Mutating an antibody Fv against a Bacillota LNS2/PITP domain protein

The starting design is an antibody Fv, a paired heavy and light variable domain, modelled against an LNS2/PITP domain-containing protein from Bacillota. All structures and binding changes here are computed predictions, and none has been measured. Numbering runs sequentially along each chain and follows no antibody scheme.

Target: MYSVLVFIDGTICDQRNRIQFVDTPYFNSEDNILSDLPTGGSLKCMTELSSKYKLIYIGARPDSYVDITRKWLKKVGFPEGEVYLGENQEERMKIVLELKDKNDFIAGIGDRWDDNELHLAIGCKSIILKEWEPNWDTVRKYI

Starting design: VH: QVQLKQSGPGLVQPGGSLSITCTVSGFSFTSQIFHWVRQSPGKGLEWLGVIMFAGSTYYNTPFTSRLSINKDNSKSQVFFKMNSLQSNDTAIYYCARGSKDRISALDYWGQGTLVTVSA VL: DIQMTQSPVILSVSPGERVSFSCRASQSDPFRIHWYQQRTNGSPRLLIKYVSRLVSGIPSRFSGSGSGTDFTLSINSVESEDIADYYCQQMDDVPYTFGAGTKLELK

Backbone model:
Amino acid sequence: MYSVLVFIDGTICDQRNRIQFVDTPYFNSEDNILSDLPTGGSLKCMTELSSKYKLIYIGARPDSYVDITRKWLKKVGFPEGEVYLGENQEERMKIVLELKDKNDFIAGIGDRWDDNELHLAIGCKSIILKEWEPNWDTVRKYI
Amino acid sequence: QVQLKQSGPGLVQPGGSLSITCTVSGFSFTSQIFHWVRQSPGKGLEWLGVIMFAGSTYYNTPFTSRLSINKDNSKSQVFFKMNSLQSNDTAIYYCARGSKDRISALDYWGQGTLVTVSA
Amino acid sequence: DIQMTQSPVILSVSPGERVSFSCRASQSDPFRIHWYQQRTNGSPRLLIKYVSRLVSGIPSRFSGSGSGTDFTLSINSVESEDIADYYCQQMDDVPYTFGAGTKLELK
Repeated sequence: MYSVLVFIDGTICDQRNRIQFVDTPYFNSEDNILSDLPTGGSLKCMTELSSKYKLIYIGARPDSYVDITRKWLKKVGFPEGEVYLGENQEERMKIVLELKDKNDFIAGIGDRWDDNELHLAIGCKSIILKEWEPNWDTVRKYI
Repeated sequence: QVQLKQSGPGLVQPGGSLSITCTVSGFSFTSQIFHWVRQSPGKGLEWLGVIMFAGSTYYNTPFTSRLSINKDNSKSQVFFKMNSLQSNDTAIYYCARGSKDRISALDYWGQGTLVTVSA
Repeated sequence: DIQMTQSPVILSVSPGERVSFSCRASQSDPFRIHWYQQRTNGSPRLLIKYVSRLVSGIPSRFSGSGSGTDFTLSINSVESEDIADYYCQQMDDVPYTFGAGTKLELK
């Protein structure tokens, strides 16, 4: 079964409502994370993809937030999948190179240029959407 | 302490080339993203391009045919090269570091390199 | 391209006064709005990131606010060291763009 790498914040998660808490203890509080909305159309597209592919979620949050991130995915109704978090690009690159050896990635979906670098390192299609306001028809066109 | 030190000022003839080296000190070159910005009386502050963690580059559209950004991780250096300069390329050229949170802000700037293109 | 329009071109104030700098984006609801200070002969210095987040080491008299397309930098009691040009920038969409700046001067 082929895998799809899916970035969290900016791609499927809209965290703009909690930006006023950046650099405070409240930014990653359970209440704030669980109050994030999915980006428009993301839930439907991820559900469609999960019928054909294994979804692997990757994000830029501290890795101590894996459990609350899984809780958010479940709360919103996103398909189950592995969750990996690296706070910087060096950590995320290490994660995806390790995942490359264990998975057959057909594509990566993200919203920024650093996501494209991860997808190139894996050697899969790179689909970069508009941050916070993705157009998921782009994903349907290419995978 | 993070510092970005740029190579010195230049006088360039029309049609000539510009090369600037930005040397980073303060211990953490990894995961940093480097931008180039210029400042001129006519256009103000103008974003030119960026080099990403793994070396991918993205340039502002008017510069794609004549701009090249490279880096050497082992020397903590970023290199800026621009060809075919004309008088309206006279400006102060800056290297700047992107913050570690996914290219969010330009938190440290070099001292600037004044480049003059003689008429 | 997102254009950033700053107003006014010049602010003349007395020390201790409150001052506000205006910045308007031409489209969308940008999230990565940053403010820079540039003193004479200096490089730009980041003051505020993400609309309202004060950068570590910047005096608390500086603040940022805004939403939609309208953003504001404020100094609640101007000091002589605040005499500079102030620029807003968006980093939401390429090309990243700056406003033309507002000069702060003393009366």

The heavy chain's CDR-H2 loop sits against two target helices. Heavy Phe53 rests on Gln89, Glu90 and Met93 of one, while the backbone of heavy Ala54, Gly55 and Ser56 hydrogen-bonds to Glu117 of the other. Target Trp113 is surrounded by heavy Val50, Met52 and Tyr58 and light Val94 and Tyr96. From CDR-H3, heavy Arg102 forms salt bridges with target Asp111, Asp114 and Asp115. On the light chain, Phe31 lies against target Arg16 and Ile19, Arg32 pairs with Glu131, and Arg53 reaches the backbone of Val22.

Each candidate is made from, and compared with, the best design so far, which I call the reference.

1. Heavy S31T/light R53K gives a predicted loss. Heavy Ser31 in CDR-H1 only grazes target Glu90, and threonine brushes both Asn88 and Glu90. Light Lys53 in CDR-L2 keeps the hydrogen bond that arginine makes to the backbone of target Val22. Elsewhere, heavy Phe53 loses touch with target Met93, which may be the cost, but this pair cannot tell us which mutation is responsible. The starting design remains the reference.

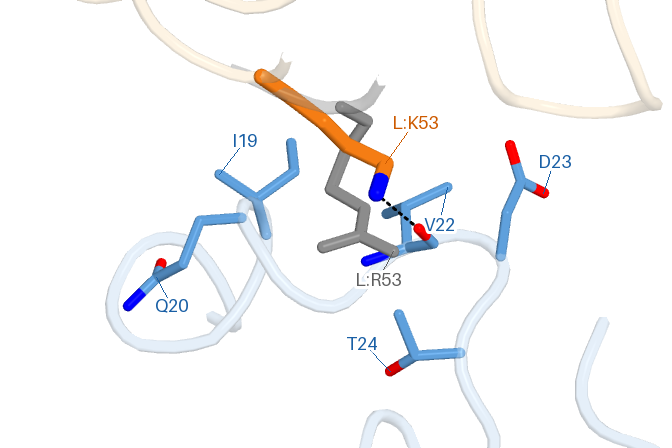
Light R53K near target Gln20, Val22 and Asp23, with the old side chain in gray, the new one in orange and target residues in blue. In every panel, a dashed line is a polar contact in that particular model; only those that persist from model to model count as bonds in the text.

2. Light R53K alone leaves the modelled interface about as good as before. Both side chains are long, positive hydrogen-bond donors, and either can reach the target's Val22 backbone. Heavy Phe53 also picks up a backbone hydrogen bond to target Glu117, with no net benefit. The mutation is not kept, and its neutrality points to heavy S31T as the likelier problem in candidate 1.

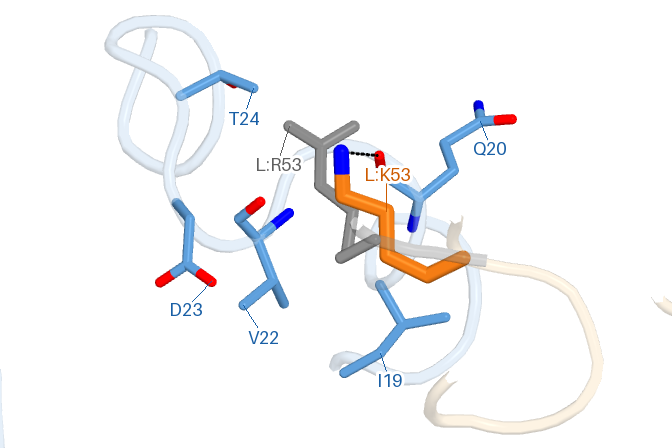
Light R53K beside the target stretch from Ile19 to Thr24.

3. With heavy F53I, the modelled interface deteriorates sharply. Phenylalanine spreads its flat ring over target Gln89, Glu90 and Met93, whereas the isoleucine variant cannot be placed reliably on the target at all. Isoleucine is shorter and branches next to the backbone, so it probably cannot cover the same helix surface. Being hydrophobic is evidently not enough, and Phe53 stays.

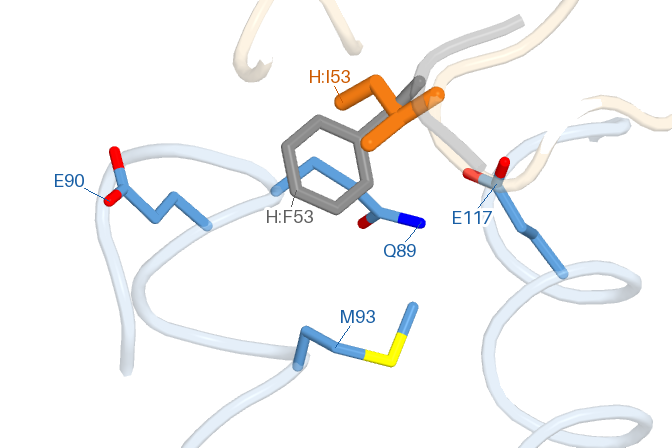
Heavy F53I with target Gln89, Glu90, Met93 and Glu117.

4. Heavy S31T by itself produces a large predicted loss. Like serine, threonine makes only glancing contact with target Glu90, but the backbone hydrogen bond from heavy Gly55 to target Glu117 disappears. The extra methyl group may disturb how the neighbouring CDR-H2 loop sits. The contacts do not explain why this does worse alone than with light R53K. It is discarded.

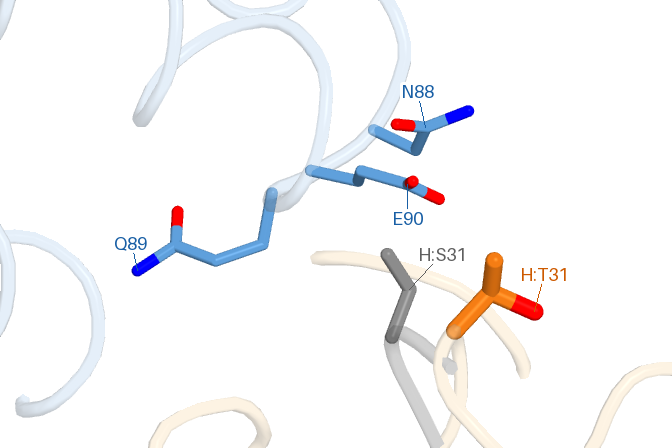
Heavy S31T next to target Asn88, Gln89 and Glu90.

5. Light R32K brings a predicted gain. This CDR-L1 residue keeps its salt bridge to target Glu131 and remains close to the like-charged Arg112, but lysine also lies against Trp132. Heavy Phe53 gains its backbone hydrogen bond to target Glu117 as well. Plausibly, the slimmer lysine fits beside the tryptophan ring more easily while supplying the same charge. This becomes the reference.

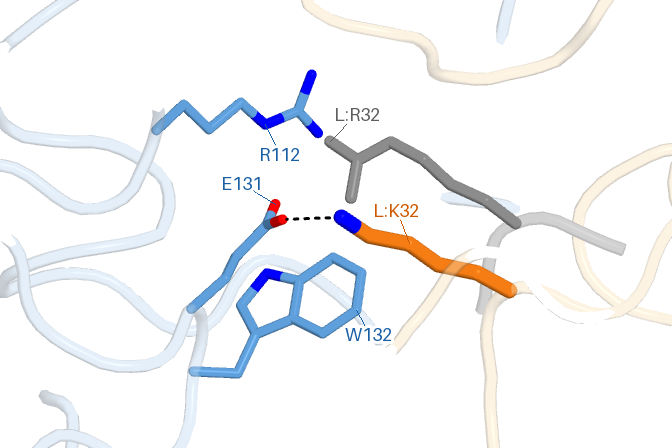
Light R32K among target Arg112, Glu131 and Trp132.

6. The modelled interface deteriorates with heavy Y58K/D101G. At heavy position 58, lysine still contacts target Trp113 but lacks tyrosine's hydrogen bond to Asn116. In CDR-H3, glycine gives up Asp101's salt bridge to target Arg92, though it also removes a negative charge near Asp114. Heavy Ser31 gains contact with target Asn88, while heavy Met52 leaves Asp114 and heavy Phe53 loses its bond to Glu117. Either mutation could account for the result, and neither is kept.

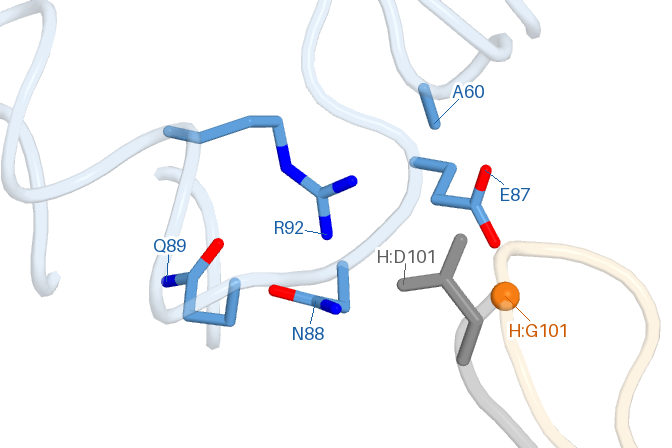
Heavy D101G near target Glu87, Gln89 and Arg92.

7. For heavy F53L/Y58R the predicted loss is large. No dependable binding arrangement emerges, so there are no new contacts to read. The pair removes the ring covering target Gln89, Glu90 and Met93 along with the one that touches Trp113 and bonds to Asn116. That echoes candidate 3, although leucine cannot be blamed separately from arginine. The reference is unchanged.

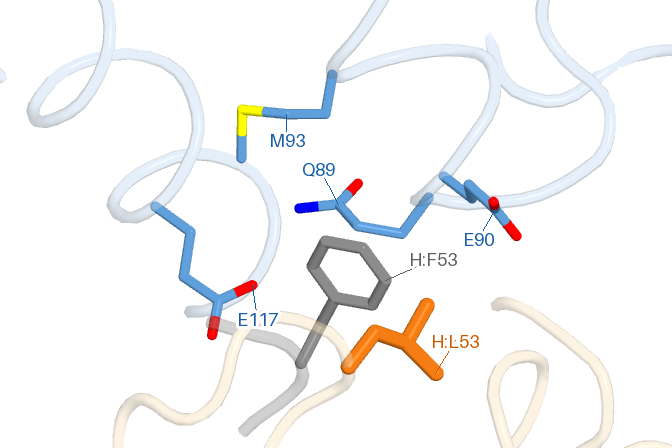
Heavy F53L facing target Gln89, Glu90, Met93 and Glu117.

8. Heavy K100T/light R53K improves the modelled interface. Heavy Lys100 has no consistent partner, whereas threonine nestles against target Gln89, hydrogen-bonds to its backbone, and uses its own backbone to bond with Arg92. Light Lys53 gives up a bond that arginine makes in this reference to the target's Gln20 backbone, but keeps the one to Val22 and rests against that residue. Heavy Arg102 adds a bond to the backbone of target Asp9. The earlier neutrality of light R53K hints that the short, polar threonine matters more, but it is never tested alone. Both mutations enter the reference.

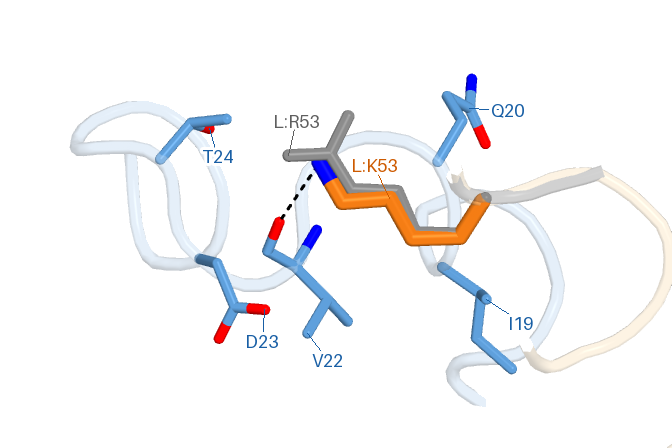
Light R53K alongside target Gln20, Val22 and Asp23.

9. Heavy M52F results in a predicted loss. Phenylalanine touches target Trp113 and Asp114 just as methionine does, so the differences lie around it. Heavy Val50 comes off Trp113, heavy Phe53 loses its bond to Glu117, and light Tyr50 loses contact with target Trp132. A rigid ring seems to crowd a spot where flexible methionine can adapt. Met52 is retained.

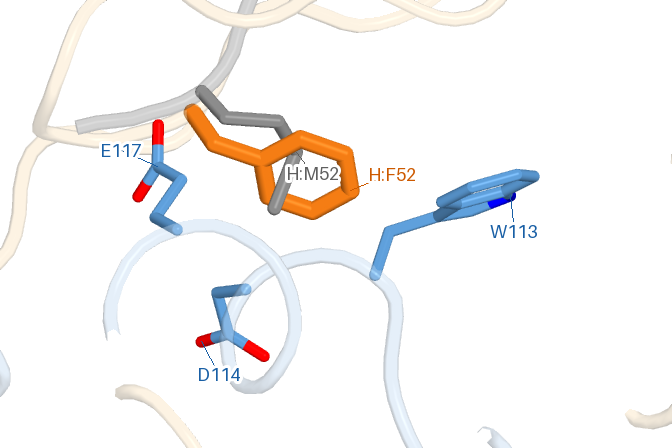
Heavy M52F against target Trp113, Asp114 and Glu117.

10. Heavy F53Y/S56G makes the modelled interface deteriorate badly. The complex has no trustworthy placement, so any explanation rests on the old contacts. Tyrosine adds a hydroxyl to the ring that lies against target Met93 and its neighbours. Glycine removes the serine side chain that hydrogen-bonds to target Glu117, and it may loosen the loop too. The two effects cannot be separated, and both mutations are dropped.

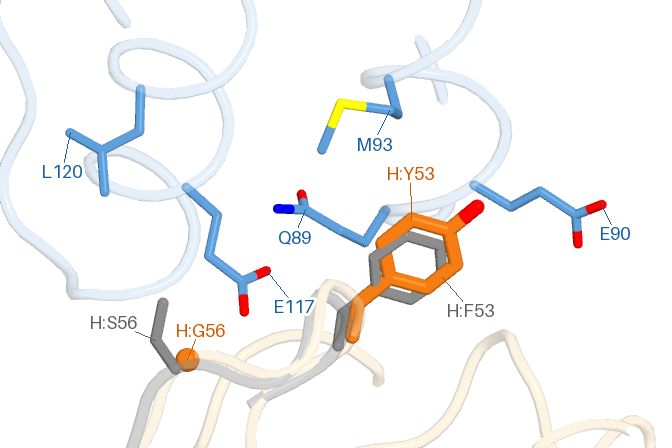
Heavy F53Y/S56G with target Gln89, Glu90, Met93, Glu117 and Leu120.

11. A large predicted loss follows heavy S31T/M52F. Heavy Thr31 now presses against target Asn88, while heavy Phe52 keeps Trp113 but lets go of Asp114. Heavy Phe53 gains contact with Asp114 at the expense of Glu90 and its bond to Glu117, and heavy Val50 again leaves Trp113. Each mutation is unfavorable alone, and together they appear to shift CDR-H2 out of position. The reference stands.

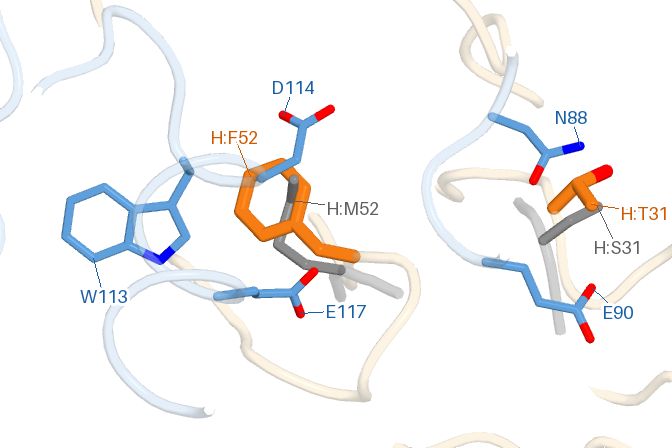
Heavy S31T/M52F near target Asn88, Glu90, Trp113 and Asp114.

12. Heavy M52F/light P30L comes out as a predicted loss. Neither proline nor leucine at light position 30 holds a lasting contact with the target. Heavy Phe52 keeps methionine's partners, but the heavy Val50 contact with Trp113 and the heavy Phe53 bond to Glu117 vanish, as in candidate 9. Heavy Arg102 trades its bond to target Asp9 for a salt bridge to Asp114, and light Asp29 approaches the like-charged target Glu133. Leucine offers no evident rescue, and the pair is set aside.

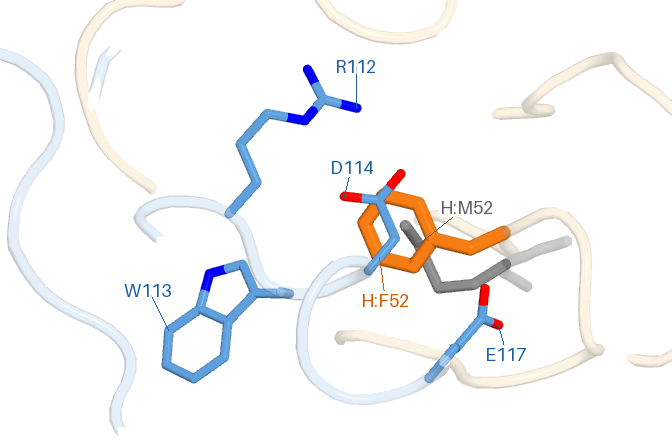
Heavy M52F beside target Arg112, Trp113, Asp114 and Glu117.

13. Under light K53Q, the modelled interface deteriorates. Glutamine preserves both kinds of contact with target Val22 and even adds a hydrogen bond to the Gln20 backbone. Heavy Arg102 gains a salt bridge to target Asp114, while light Tyr50 loses Trp132. Since arginine and lysine perform alike here, the missing positive charge near target Asp23 may matter more than an extra hydrogen bond. Lysine stays.

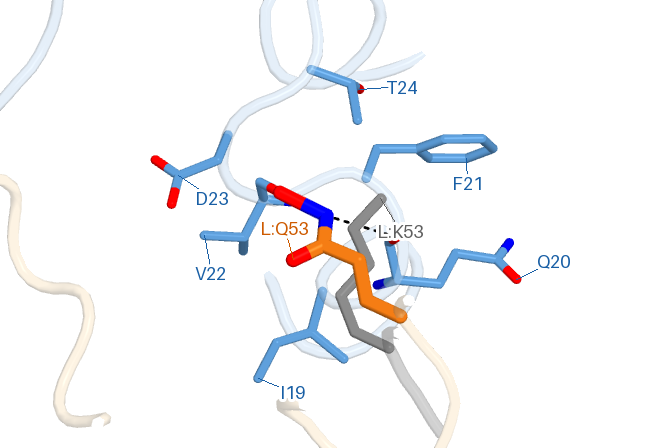
Light K53Q along target Gln20, Val22 and Asp23.

14. Light D92G makes no appreciable difference to predicted binding. The CDR-L3 aspartate only skims target Lys130, and glycine has no regular contact. Heavy Arg102 loses its bond to target Asp9 and comes near Arg92, without a net penalty. Light position 92 looks peripheral, and the reference keeps its aspartate.

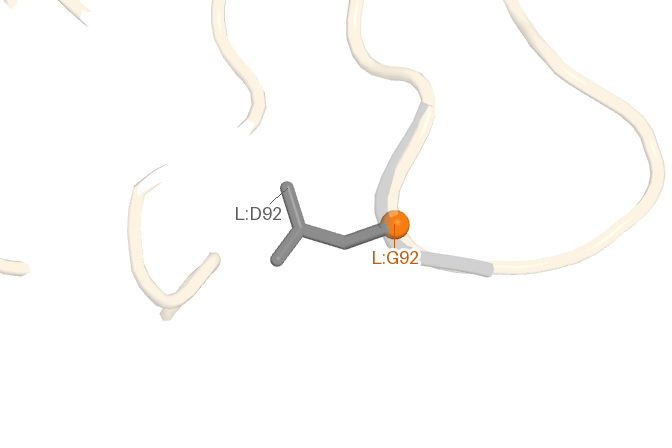
Light D92G, with no target residue close enough to be drawn.

15. Light F31Y leads to a predicted loss. In this reference, phenylalanine contacts target Arg16, Ile19 and Trp132. Tyrosine keeps Arg16 and Trp132 but loses Ile19, and heavy Ile103 loses Ile19 too. The added hydroxyl probably suits this largely nonpolar patch poorly, and a salt bridge gained between heavy Arg102 and target Asp114 does not compensate. Phe31 remains.

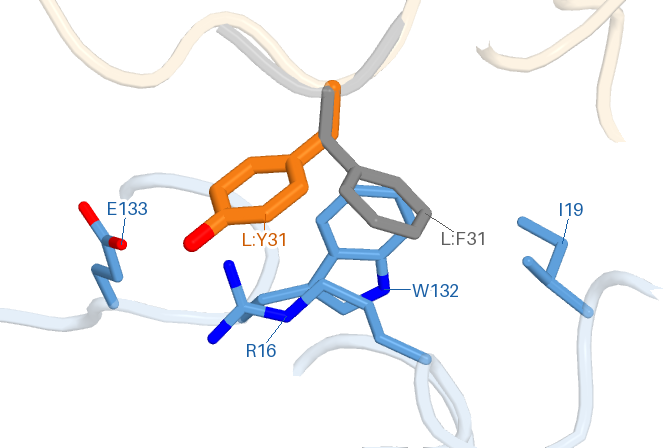
Light F31Y with target Arg16, Ile19, Trp132 and Glu133.

16. Heavy I33K/I103F yields a predicted gain. Heavy Ile33 in CDR-H1 scarcely reaches target Asp114, whereas lysine lies against it and forms a salt bridge, despite the nearby positive Arg112. In CDR-H3, Ile103 touches target Ile19 and Val22, and the larger phenylalanine extends that coverage to Gln15, Phe27 and Trp132. Heavy Arg102 adds contact with target Asp9 and a salt bridge to Glu131, while losing the one to Asp115. Charge pairing and fuller hydrophobic packing are both plausible contributors, but neither is isolated. Both mutations are carried forward.

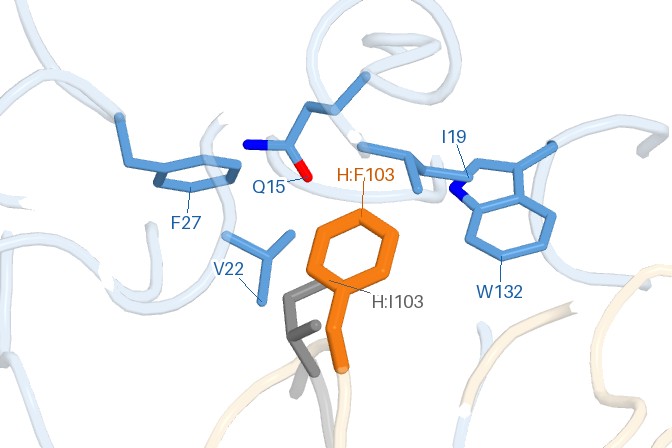
Heavy I103F among target Gln15, Ile19, Val22, Phe27 and Trp132.

Candidate 16 is the best design overall, combining heavy I33K/K100T/I103F with light R32K/R53K. Its interface is modelled with confidence and shows a large predicted gain over the start.

Final design: VH: QVQLKQSGPGLVQPGGSLSITCTVSGFSFTSQKFHWVRQSPGKGLEWLGVIMFAGSTYYNTPFTSRLSINKDNSKSQVFFKMNSLQSNDTAIYYCARGSTDRFSALDYWGQGTLVTVSA VL: DIQMTQSPVILSVSPGERVSFSCRASQSDPFKIHWYQQRTNGSPRLLIKYVSKLVSGIPSRFSGSGSGTDFTLSINSVESEDIADYYCQQMDDVPYTFGAGTKLELK

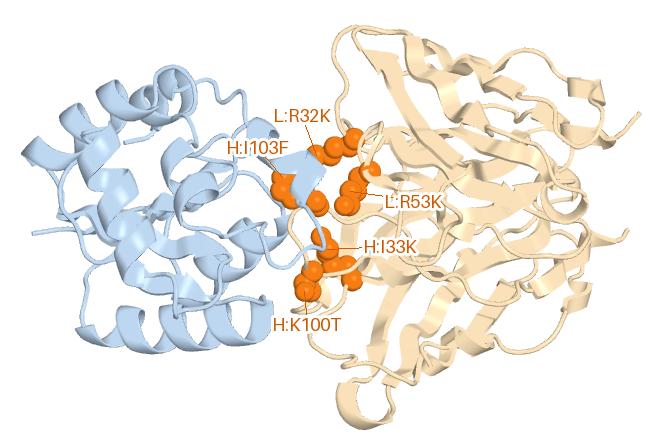
The whole final complex, with the target in pale blue, the binder in pale orange and side chains that differ from the start as orange spheres.

For this target, the predictions favor preserving CDR-H2: phenylalanine at heavy 53 over target Gln89, Glu90 and Met93, flexible methionine at heavy 52, and the backbone and Ser56 hydrogen bonds to target Glu117. Target Trp113 stays enclosed by heavy Val50, Met52 and Tyr58 and light Val94 and Tyr96. The patch around target Ile19 and Trp132 appears to suit nonpolar rings, with phenylalanine at light 31 and heavy 103.

The target's acidic residues are best met by positive side chains: heavy Lys33 at Asp114, heavy Arg102 at Asp111 and Glu131, light Lys32 at Glu131, and light Lys49 at Asp23, with lysine or arginine nearby at light 53. Threonine at heavy 100 belongs to a favored pair, although its contacts with the target do not persist in the final model.

The predictions argue against threonine at heavy 31, phenylalanine at heavy 52, tyrosine at light 31 and glutamine at light 53. Above all, they favor leaving heavy Phe53 alone, since every candidate that replaces it, singly or in a pair, suffers a large predicted loss.